Interviewer: The target is the DUF6878 domain-containing protein from Sphingomonadaceae, and the binder is an antibody Fv with a heavy and a light chain.
Target sequence: MSDTATAAPPAAGSAFDACKQAFFPILAAHGIARVTIGYNGEGDEGQVNDVAAFDDAGDQVDLPAVDCERHQLGFDGTIASDVTDLASALDSFATEALCALYMGWEDNAGSCGELEILTAPRTVTLTHNWRIETFDTTVSEL
Starting heavy and light chains: VH: DVQLQESGPGLVKPSQSLSLTCSVTGYSITSGFHWNWIRQFPGNKLEWMGYITIEGITNYNPSLKNRVSITRDTSKNQFFLKLNSVTAEDTARYYCTRSYYFFDYWGQGTLVTVSA VL: DIVMTQSQKFMSTSVGDRVSITCKASQNIKSKFAWYQQKPGQSPKLLIYSASSRFTGVPDRFTGSGSGTDFTLTINNMKSEDLADYFCQQAYGRTFTFGAGTKLELK

The predicted pose of the binder on its target:
Amino acid sequence: MSDTATAAPPAAGSAFDACKQAFFPILAAHGIARVTIGYNGEGDEGQVNDVAAFDDAGDQVDLPAVDCERHQLGFDGTIASDVTDLASALDSFATEALCALYMGWEDNAGSCGELEILTAPRTVTLTHNWRIETFDTTVSEL
Amino acid sequence: DVQLQESGPGLVKPSQSLSLTCSVTGYSITSGFHWNWIRQFPGNKLEWMGYITIEGITNYNPSLKNRVSITRDTSKNQFFLKLNSVTAEDTARYYCTRSYYFFDYWGQGTLVTVSA
Amino acid sequence: DIVMTQSQKFMSTSVGDRVSITCKASQNIKSKFAWYQQKPGQSPKLLIYSASSRFTGVPDRFTGSGSGTDFTLTINNMKSEDLADYFCQQAYGRTFTFGAGTKLELK
Repeated sequence: MSDTATAAPPAAGSAFDACKQAFFPILAAHGIARVTIGYNGEGDEGQVNDVAAFDDAGDQVDLPAVDCERHQLGFDGTIASDVTDLASALDSFATEALCALYMGWEDNAGSCGELEILTAPRTVTLTHNWRIETFDTTVSEL
Repeated sequence: DVQLQESGPGLVKPSQSLSLTCSVTGYSITSGFHWNWIRQFPGNKLEWMGYITIEGITNYNPSLKNRVSITRDTSKNQFFLKLNSVTAEDTARYYCTRSYYFFDYWGQGTLVTVSA
Repeated sequence: DIVMTQSQKFMSTSVGDRVSITCKASQNIKSKFAWYQQKPGQSPKLLIYSASSRFTGVPDRFTGSGSGTDFTLTINNMKSEDLADYFCQQAYGRTFTFGAGTKLELK
């Protein structure tokens, strides 16, 4: 039911941005100053499960058991949304960021890195390391 | 709906640089997906050249030996291809496309001929 | 480099036939695979993504199958508008490569 003529189409924000708008207020309300999310992918497998939270004093704390909106980019370019626990929402956020910025991060030699979320400045920093195979060549005379 | 359109010179001299523009309407190049250049040679072979992400991170085909660069102007919703040191073997129809894994929208393509 | 091989460059067919086009990857690419159709004078169009999913607007007479290294595009009840070049594409890792194409022609 809509009895208003909404003139503008919905602003096309990334699923990445929608996730940030969902979790930052929750982090602030629960006194969480910093979250780190580690990932490691190689051999066609990837893991984004090393979520750690820290308070203003720098002490590690548990993530609160609260609901958070989760947003993911669908194949058709629309954003699919549901509600899950905060930890799962943060996991999905990291996965969305990796797909948007570093597709293939888990394939072949792979990559590893860390996503750092700072609540007060509302910043997210991704440190990404692609693995490079090199050869240590030795030449012998026969 | 999402539309991509290539523009740029159709004739380039050997050893110079090829420069093309992709203009995107119906979707913001900062809202999602990778924004790619793909070329099709005489004889129909397709070659992916590279893409730029919503945050400006690029990924290039290693076979192009650092001759390729992709940039963007988000205020105009455009992204660009530059291919340096061209030869006749770079003669192809150049397409801009949208993807993550698979290329769902393509421009009409623009023919670029490299000839003295 | 992942090589995508379409062993048949040309295939002769008739309206109403069932046609199968194959593509082989040089390594396991799971289901990171797509089929494209290109008609003369047009840009390629996505038909099948993730090996077996039809893209929006693609008739259900087109089906994709396979995983790993061997992939097949099947056209049931071939129609004259299906005469085109068909390309396969892999999306594994950080690069994308295409098969050389298969052209469907009338007998």
Structures and outcomes alike are computed here, not measured, so any binding effect we mention is a computational prediction. The first trial makes four replacements, all on the heavy chain: S31E, H34Y, I54L and E55K. How does it fare?

Designer: The modelled interaction gets stronger, so all four carry forward as the running best. Numbering is sequential along each chain. Heavy 31 and 34 sit in CDR-H1, heavy 54 and 55 in CDR-H2. S31 hydrogen-bonds to the backbone of target A12, and E31 gives that up for light contact with G13, S14 and L73. H34 bonds to the backbone of A100 and rests against M103. Y34 instead bonds to the backbone of C99 and M103 and lies against A100 and M103. L54 now reaches F16, which I54 does not. K55 keeps E55's contact with L101, although it sits near K20, a like charge. A plausible reason for the gain is that tyrosine offers both a large ring and a polar hydroxyl at 34, but the four replacements aren't separated.

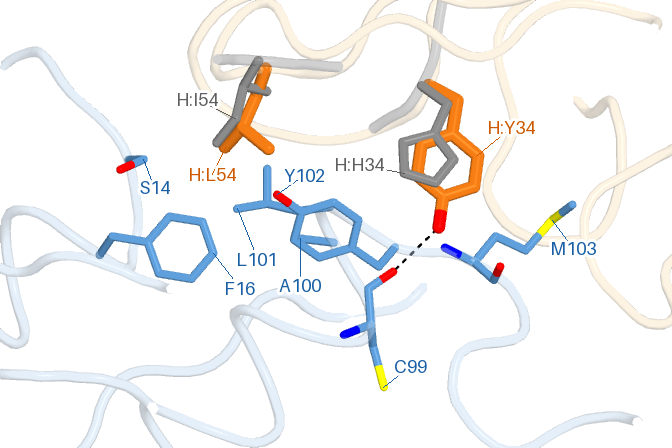
Heavy H34Y and I54L beside target residues F16, C99, A100, L101 and M103, with the old side chains in gray, the new ones in orange and the target in blue. Throughout, dashed lines are the polar contacts of just the one model drawn; a bond that most other predictions lack is treated as absent in the text.

Interviewer: Next come two replacements, one on each chain: heavy F33H and light K32H.

Designer: The modelled interaction gets weaker, and the running best stands. Heavy F33, in CDR-H1, lies against L73 and G77 on the target. H33 stays in that neighborhood but makes only glancing contact. Light K32, in CDR-L1, forms salt bridges with the target's E106 and D107, while H32 merely brushes D107. Light Y92 also loses its bond to the backbone of N108. Histidine is less greasy than phenylalanine and usually carries less positive charge than lysine, so either replacement could be the cost. This trial can't say which.

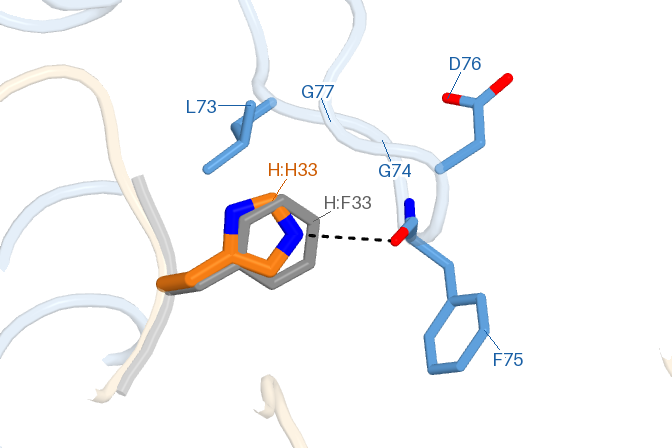
Heavy F33H beside target residues L73, G74, F75 and G77.

Interviewer: Now light K32Y, on its own.

Designer: The modelled interaction gets weaker again, and this time a single replacement is responsible. Y32 finds no lasting contact with the target, so the salt bridges to E106 and D107 vanish. Light Y92 loses its hold on N108 as well, though heavy F102 picks up contact with F75. The likely reason is charge: tyrosine is neutral and can't pair with two acidic residues as lysine does. The running best keeps K32.

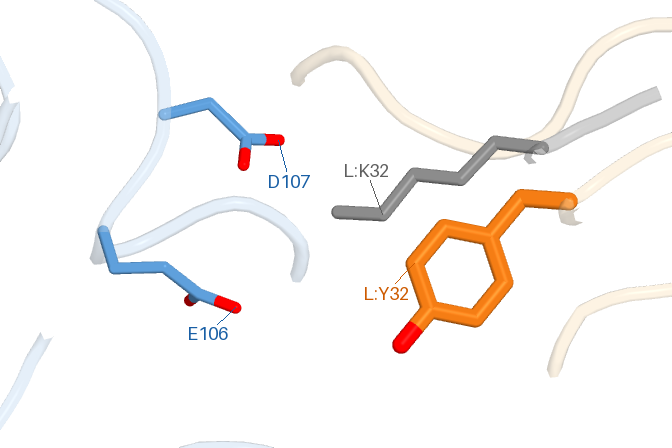
Light K32Y beside target residues E106 and D107.

Interviewer: The next trial has four heavy-chain replacements: Y34F, T53K, K55Y and I57V.

Designer: Here the modelled interaction gets much weaker. The model doesn't settle on a dependable placement for this version, so there are no new contacts to compare. In the running best, Y34 bonds to the backbone of C99 and M103, T53 and K55 touch L101, and I57 touches L101 and Y102. All four therefore lie along the same stretch of target, but the contacts can't tell us which change does the damage. None is kept.

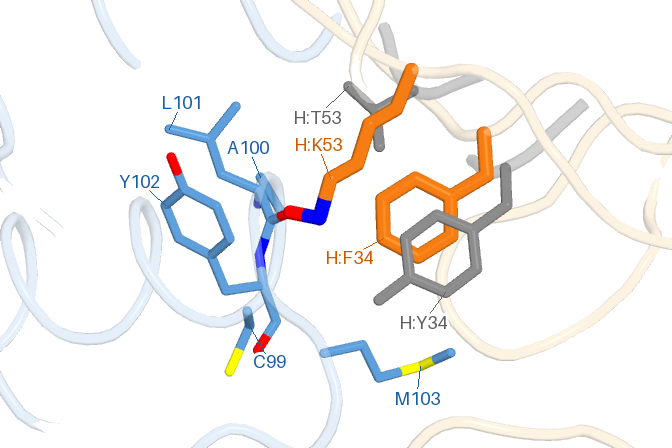
Heavy Y34F and T53K beside target residues C99, A100, L101, Y102 and M103.

Interviewer: Two light-chain replacements in CDR-L1 follow, Q27G and K30R.

Designer: The modelled interaction holds about level, and the running best stays as it is. Q27 only grazes N108, and G27 has no steady contact. K30 hydrogen-bonds to the backbone of D44 and lies against that residue. R30 stays against D44 and forms a salt bridge with it instead. Light F55 loses its contact with F75. Arginine and lysine are both positively charged, which probably explains why D44 accepts either.

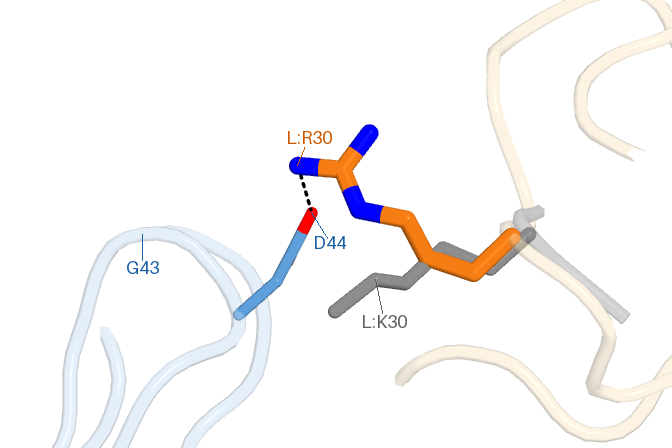
Light K30R beside target residues G43 and D44.

Interviewer: What about heavy Y51F and I57L together with light Y92L and R94L?

Designer: The modelled interaction gets much weaker, once more without a trustworthy placement to inspect. What we know is what the old residues do. Heavy Y51 is only lightly involved, near L101 and M103, while I57 sits against L101 and Y102. In CDR-L3, Y92 bonds to D44 and to the backbone of N108, and R94 lies against W130. The contacts leave the cause open, and the running best is unchanged.

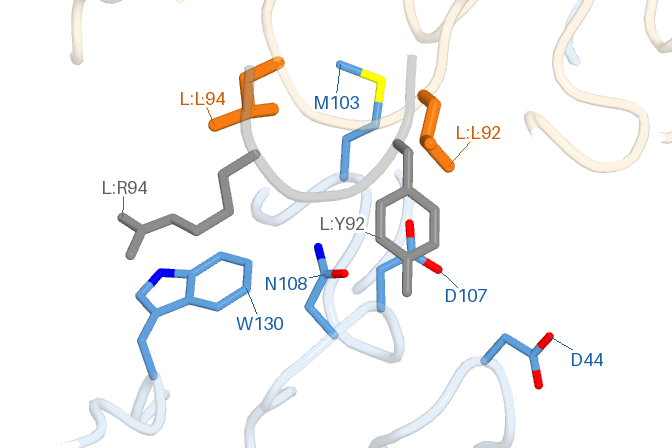
Light Y92L and R94L beside target residues D44, D107, N108 and W130.

Interviewer: Then light Y92L, alone.

Designer: No real change in the modelled interaction. L92 keeps contact with D107 but gives up the hydrogen bonds to D44 and N108. Meanwhile heavy Y34 gains bonds to the backbone of A100 and L101, which may offset the loss. So this replacement by itself doesn't account for the steep drop in the previous trial. With no gain, Y92 stays in the running best.

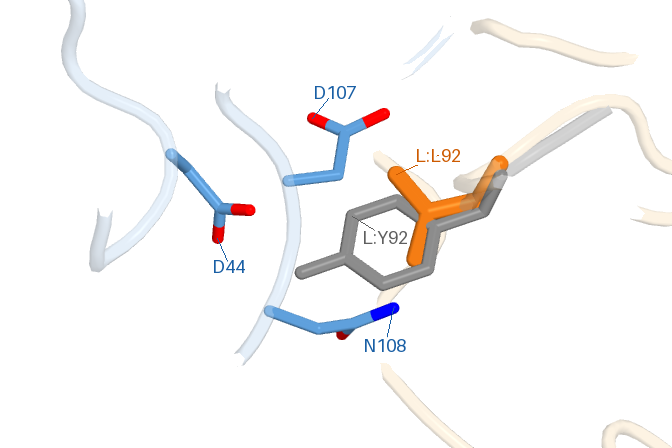
Light Y92L beside target residues D44, D107 and N108.

Interviewer: The same light position changes again, now to lysine, alongside a heavy-chain replacement: K55L and light Y92K.

Designer: The modelled interaction is again about as strong as before, so neither replacement is adopted. K92 forms a salt bridge with D44 and stays against D107. Heavy L55 keeps L101 and adds F16. Heavy Y34 gains bonds to the backbone of A100 and Y102, while light F55 lets go of F75. The new contacts look favorable, yet the prediction doesn't improve, and the contacts don't explain why.

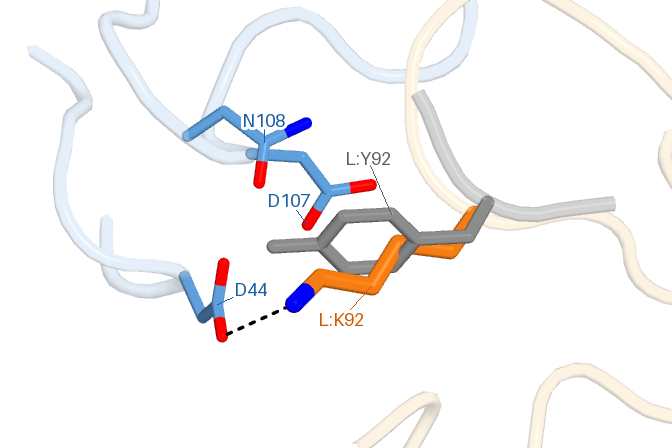
Light Y92K beside target residues D44, D107 and N108.

Interviewer: Now heavy Y27H, Y34Q and Y101L, with light Y92L.

Designer: This one weakens the modelled interaction. Q34 still bonds to the backbone of C99 and A100, but Y34's contact with A100 and M103 is gone. H27 touches G77 more lightly than Y27 does, and L101 on the heavy chain keeps its contact with the target's M103. Light F55 and F96 lose their contacts with F75 and M103. Since Y92L alone is neutral, the cost probably involves the heavy-chain changes. Glutamine has no ring to cover the surface, which may be part of it. The running best carries on unchanged.

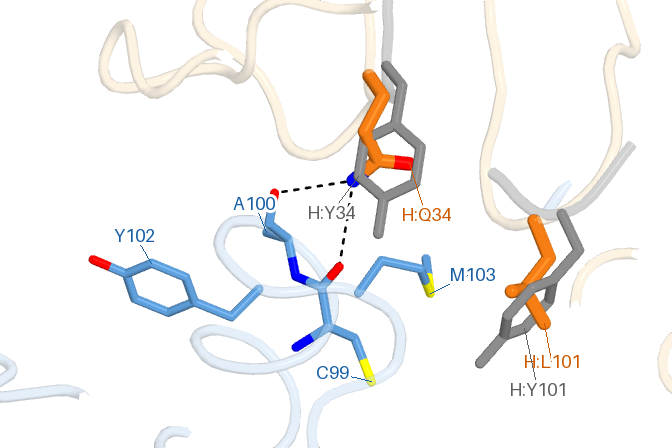
Heavy Y34Q and Y101L beside target residues C99, A100, Y102 and M103.

Interviewer: Four more: heavy E31H and I57V, light F55V and R94V.

Designer: The modelled interaction gets weaker, and nothing is carried forward. H31 gains firmer contact with G13, and V94 still reaches W130. On the other side of the ledger, V57 keeps L101 but loses Y102, and light V55, in CDR-L2, loses F75 altogether. Valine is smaller than isoleucine or phenylalanine, so lost greasy surface is a reasonable suspicion, though the four changes can't be told apart.

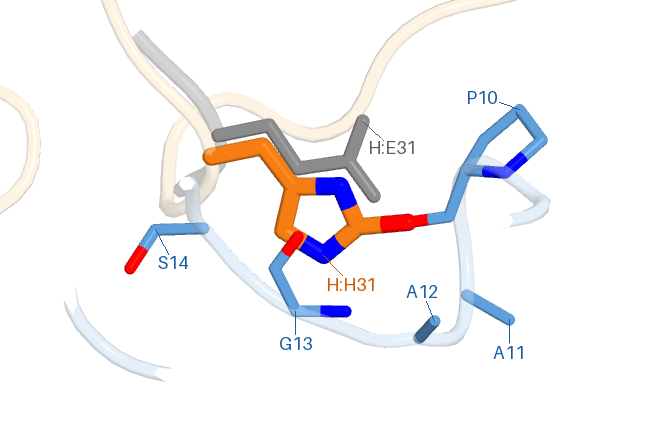
Heavy E31H beside target residues P10, A11, A12, G13 and S14.

Interviewer: Next, heavy T30Y, F33H and T53D, plus light R94T.

Designer: A large drop: the modelled interaction gets much weaker, and the model offers no reliable placement. Before the change, F33 covers L73 and G77, T53 touches L101, R94 lies against W130, and T30 only skims S14. Without a placement, blame can't be assigned. F33H has now appeared in two weaker designs, each time with company. The running best is untouched.

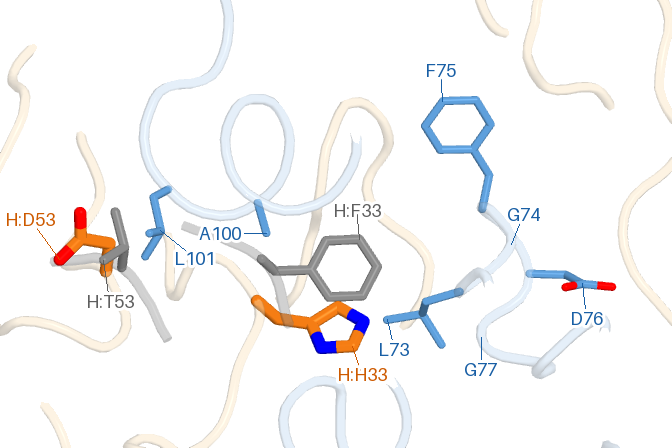
Heavy F33H and T53D beside target residues L73, G74, F75, G77, A100 and L101.

Interviewer: Light Y92K returns, this time by itself.

Designer: It makes the modelled interaction stronger, and K92 joins the running best. Y92's hydrogen bond to D44 becomes a salt bridge, and contact with D44 and D107 remains, while N108 is given up. Heavy Y34 also gains bonds to the backbone of A100, L101 and Y102. The likely reason is opposite charge, since lysine faces two acidic residues here. When K55L came along with Y92K there was no gain, which suggests that leucine at heavy 55 costs something.

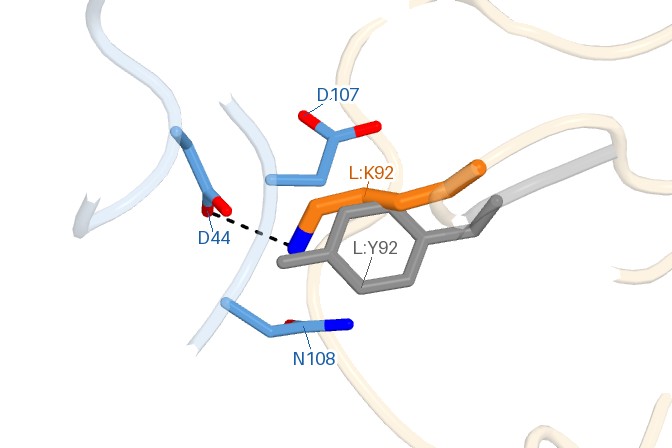
Light Y92K beside target residues D44, D107 and N108.

Interviewer: One replacement on each chain now: heavy Y101G and light S50T.

Designer: The modelled interaction gets stronger, and both replacements carry forward. Heavy Y101, in CDR-H3, lies against M103, and G101 has almost no contact there. Light S50, in CDR-L2, touches nothing steadily, whereas T50 reaches F75. The whole binder shifts on the target. Heavy E31 gains a hydrogen bond from its own backbone to S14, Y34 reaches C99, and Y100 reaches F75. Heavy Y27 loses G77 and light F96 loses M103. Removing a bulky side chain may make room for the shift, but the two replacements aren't separated.

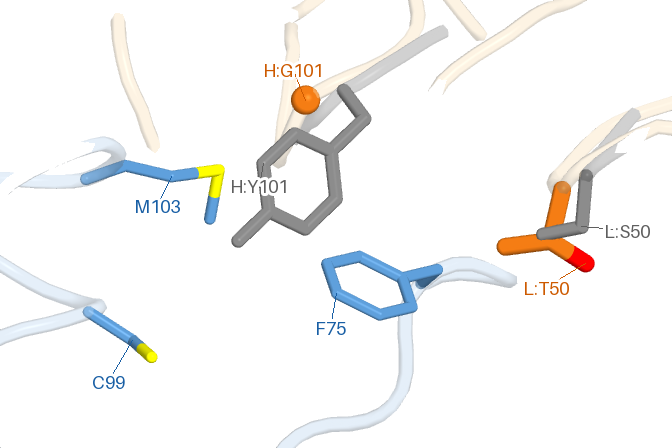
Heavy Y101G and light S50T beside target residues F75, C99 and M103.

Interviewer: Against that running best, the trial is heavy Y34F and T53N with light T50S and K92Y.

Designer: The modelled interaction gets much weaker. F34 still lies against A100, L101 and M103 but loses every hydrogen bond that Y34 makes to the backbone from C99 through M103. N53 gains a bond to the backbone of L101, S50 loses F75, and Y92 trades the salt bridge with D44 for a hydrogen bond. The binder shifts again, and E31's bond to S14 goes. Phenylalanine lacks tyrosine's hydroxyl, a likely contributor, though not one isolated here. The running best stays.

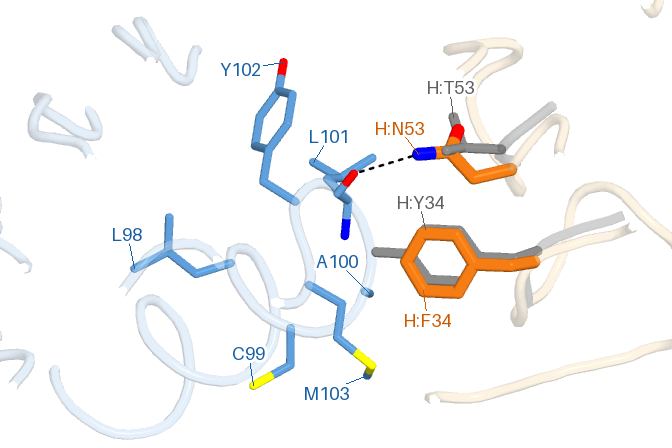
Heavy Y34F and T53N beside target residues C99, A100, L101, Y102 and M103.

Interviewer: Then heavy T53A, K55Y and I57V, with light T50S.

Designer: Again the modelled interaction gets much weaker, and all four are dropped. A53 loses T53's contact with L101. Y55 leaves L101 for F16 and a hydrogen bond to D17. V57 keeps both L101 and Y102, and S50 loses F75. The binder shifts, and E31's backbone bond to S14 disappears. Alanine and serine are smaller than the threonines they replace, which may thin the contact, but the size of the drop isn't explained by that alone.

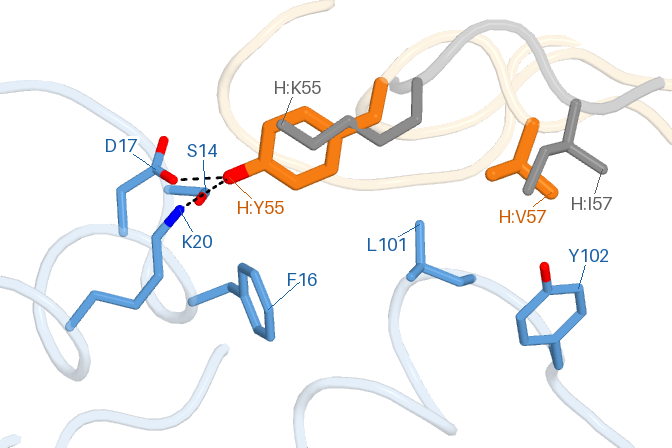
Heavy K55Y and I57V beside target residues F16, D17, L101 and Y102.

Interviewer: And heavy K55L, S99D and G101Y, with light K92Y?

Designer: The modelled interaction gets weaker, and the running best holds. L55 keeps L101, and D99 only skims M103. Y101 regains M103 and adds F75, while Y92 recovers N108 but loses the salt bridge with D44. Much of this looks like added contact, yet the prediction falls. Losing lysine's charge beside D44 is one plausible cost, with the other changes still in play.

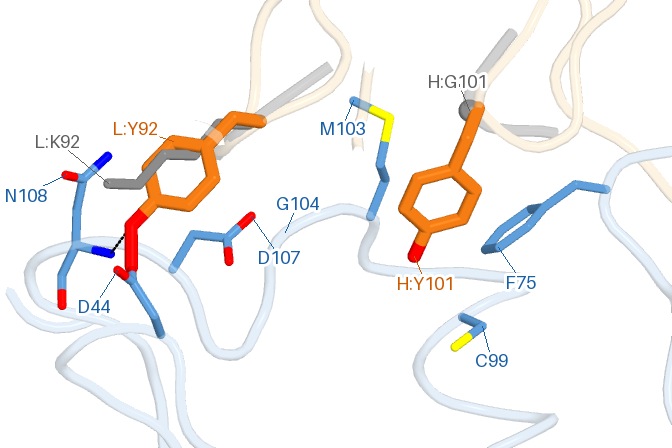
Heavy G101Y and light K92Y beside target residues D44, F75, M103, D107 and N108.

Interviewer: So which design finishes as the overall best?

Designer: The one with heavy Y101G and light S50T, built on light Y92K and the four replacements of the first trial. Against the start, its modelled interaction is much stronger.
Final heavy and light chains: VH: DVQLQESGPGLVKPSQSLSLTCSVTGYSITEGFYWNWIRQFPGNKLEWMGYITLKGITNYNPSLKNRVSITRDTSKNQFFLKLNSVTAEDTARYYCTRSYGFFDYWGQGTLVTVSA VL: DIVMTQSQKFMSTSVGDRVSITCKASQNIKSKFAWYQQKPGQSPKLLIYTASSRFTGVPDRFTGSGSGTDFTLTINNMKSEDLADYFCQQAKGRTFTFGAGTKLELK

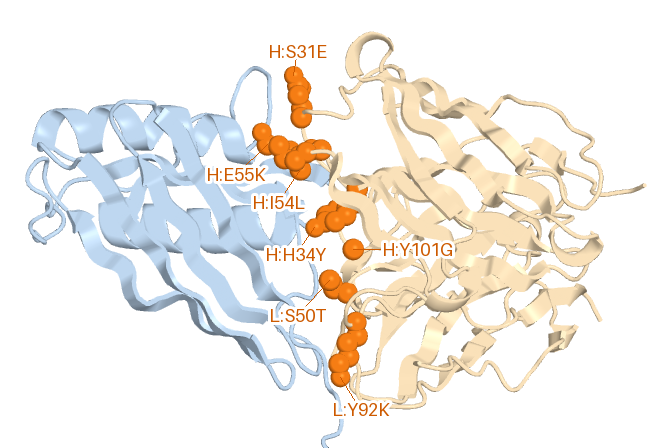
The whole final complex, with the target in pale blue, the binder in pale orange and the side chains that differ from the start as orange spheres.

Interviewer: What does this target want from a binder?

Designer: The predictions favor positive charge on the light chain, facing the target's acidic loops. Lysine at 32 pairs with E106 and D107, and lysine at 92 pairs with D44. Both preferences rest on single replacements. Position 30 also seems to want a positive charge, with lysine or arginine serving about equally.

On the heavy chain, they favor tyrosine at 34, where it can cover the C99 to M103 stretch and bond to its backbone. Phenylalanine and glutamine there appear only in weaker designs, always with other changes. Phenylalanine at 33 suits the surface around L73 and G77, and histidine looks like a poor substitute, with the same caveat.

In CDR-H2, the safest reading is to keep T53, K55 and I57 against L101. Every design that changes 53 or 57 is weaker, but never through that change alone. Leucine at 55 seems to cancel the gain from light K92, and tyrosine at 55 occurs only in much weaker designs. Glycine at heavy 101 and threonine at light 50 arrive together, so their shares are unknown. Light R94, against W130, is also best left alone, since its replacements appear only in weaker combinations.

What to avoid is giving up lysine at light 32 or 92, trimming the side chains that meet L101, or judging a replacement by added contacts alone. Several designs here gain contacts and are still predicted to bind no better, or worse.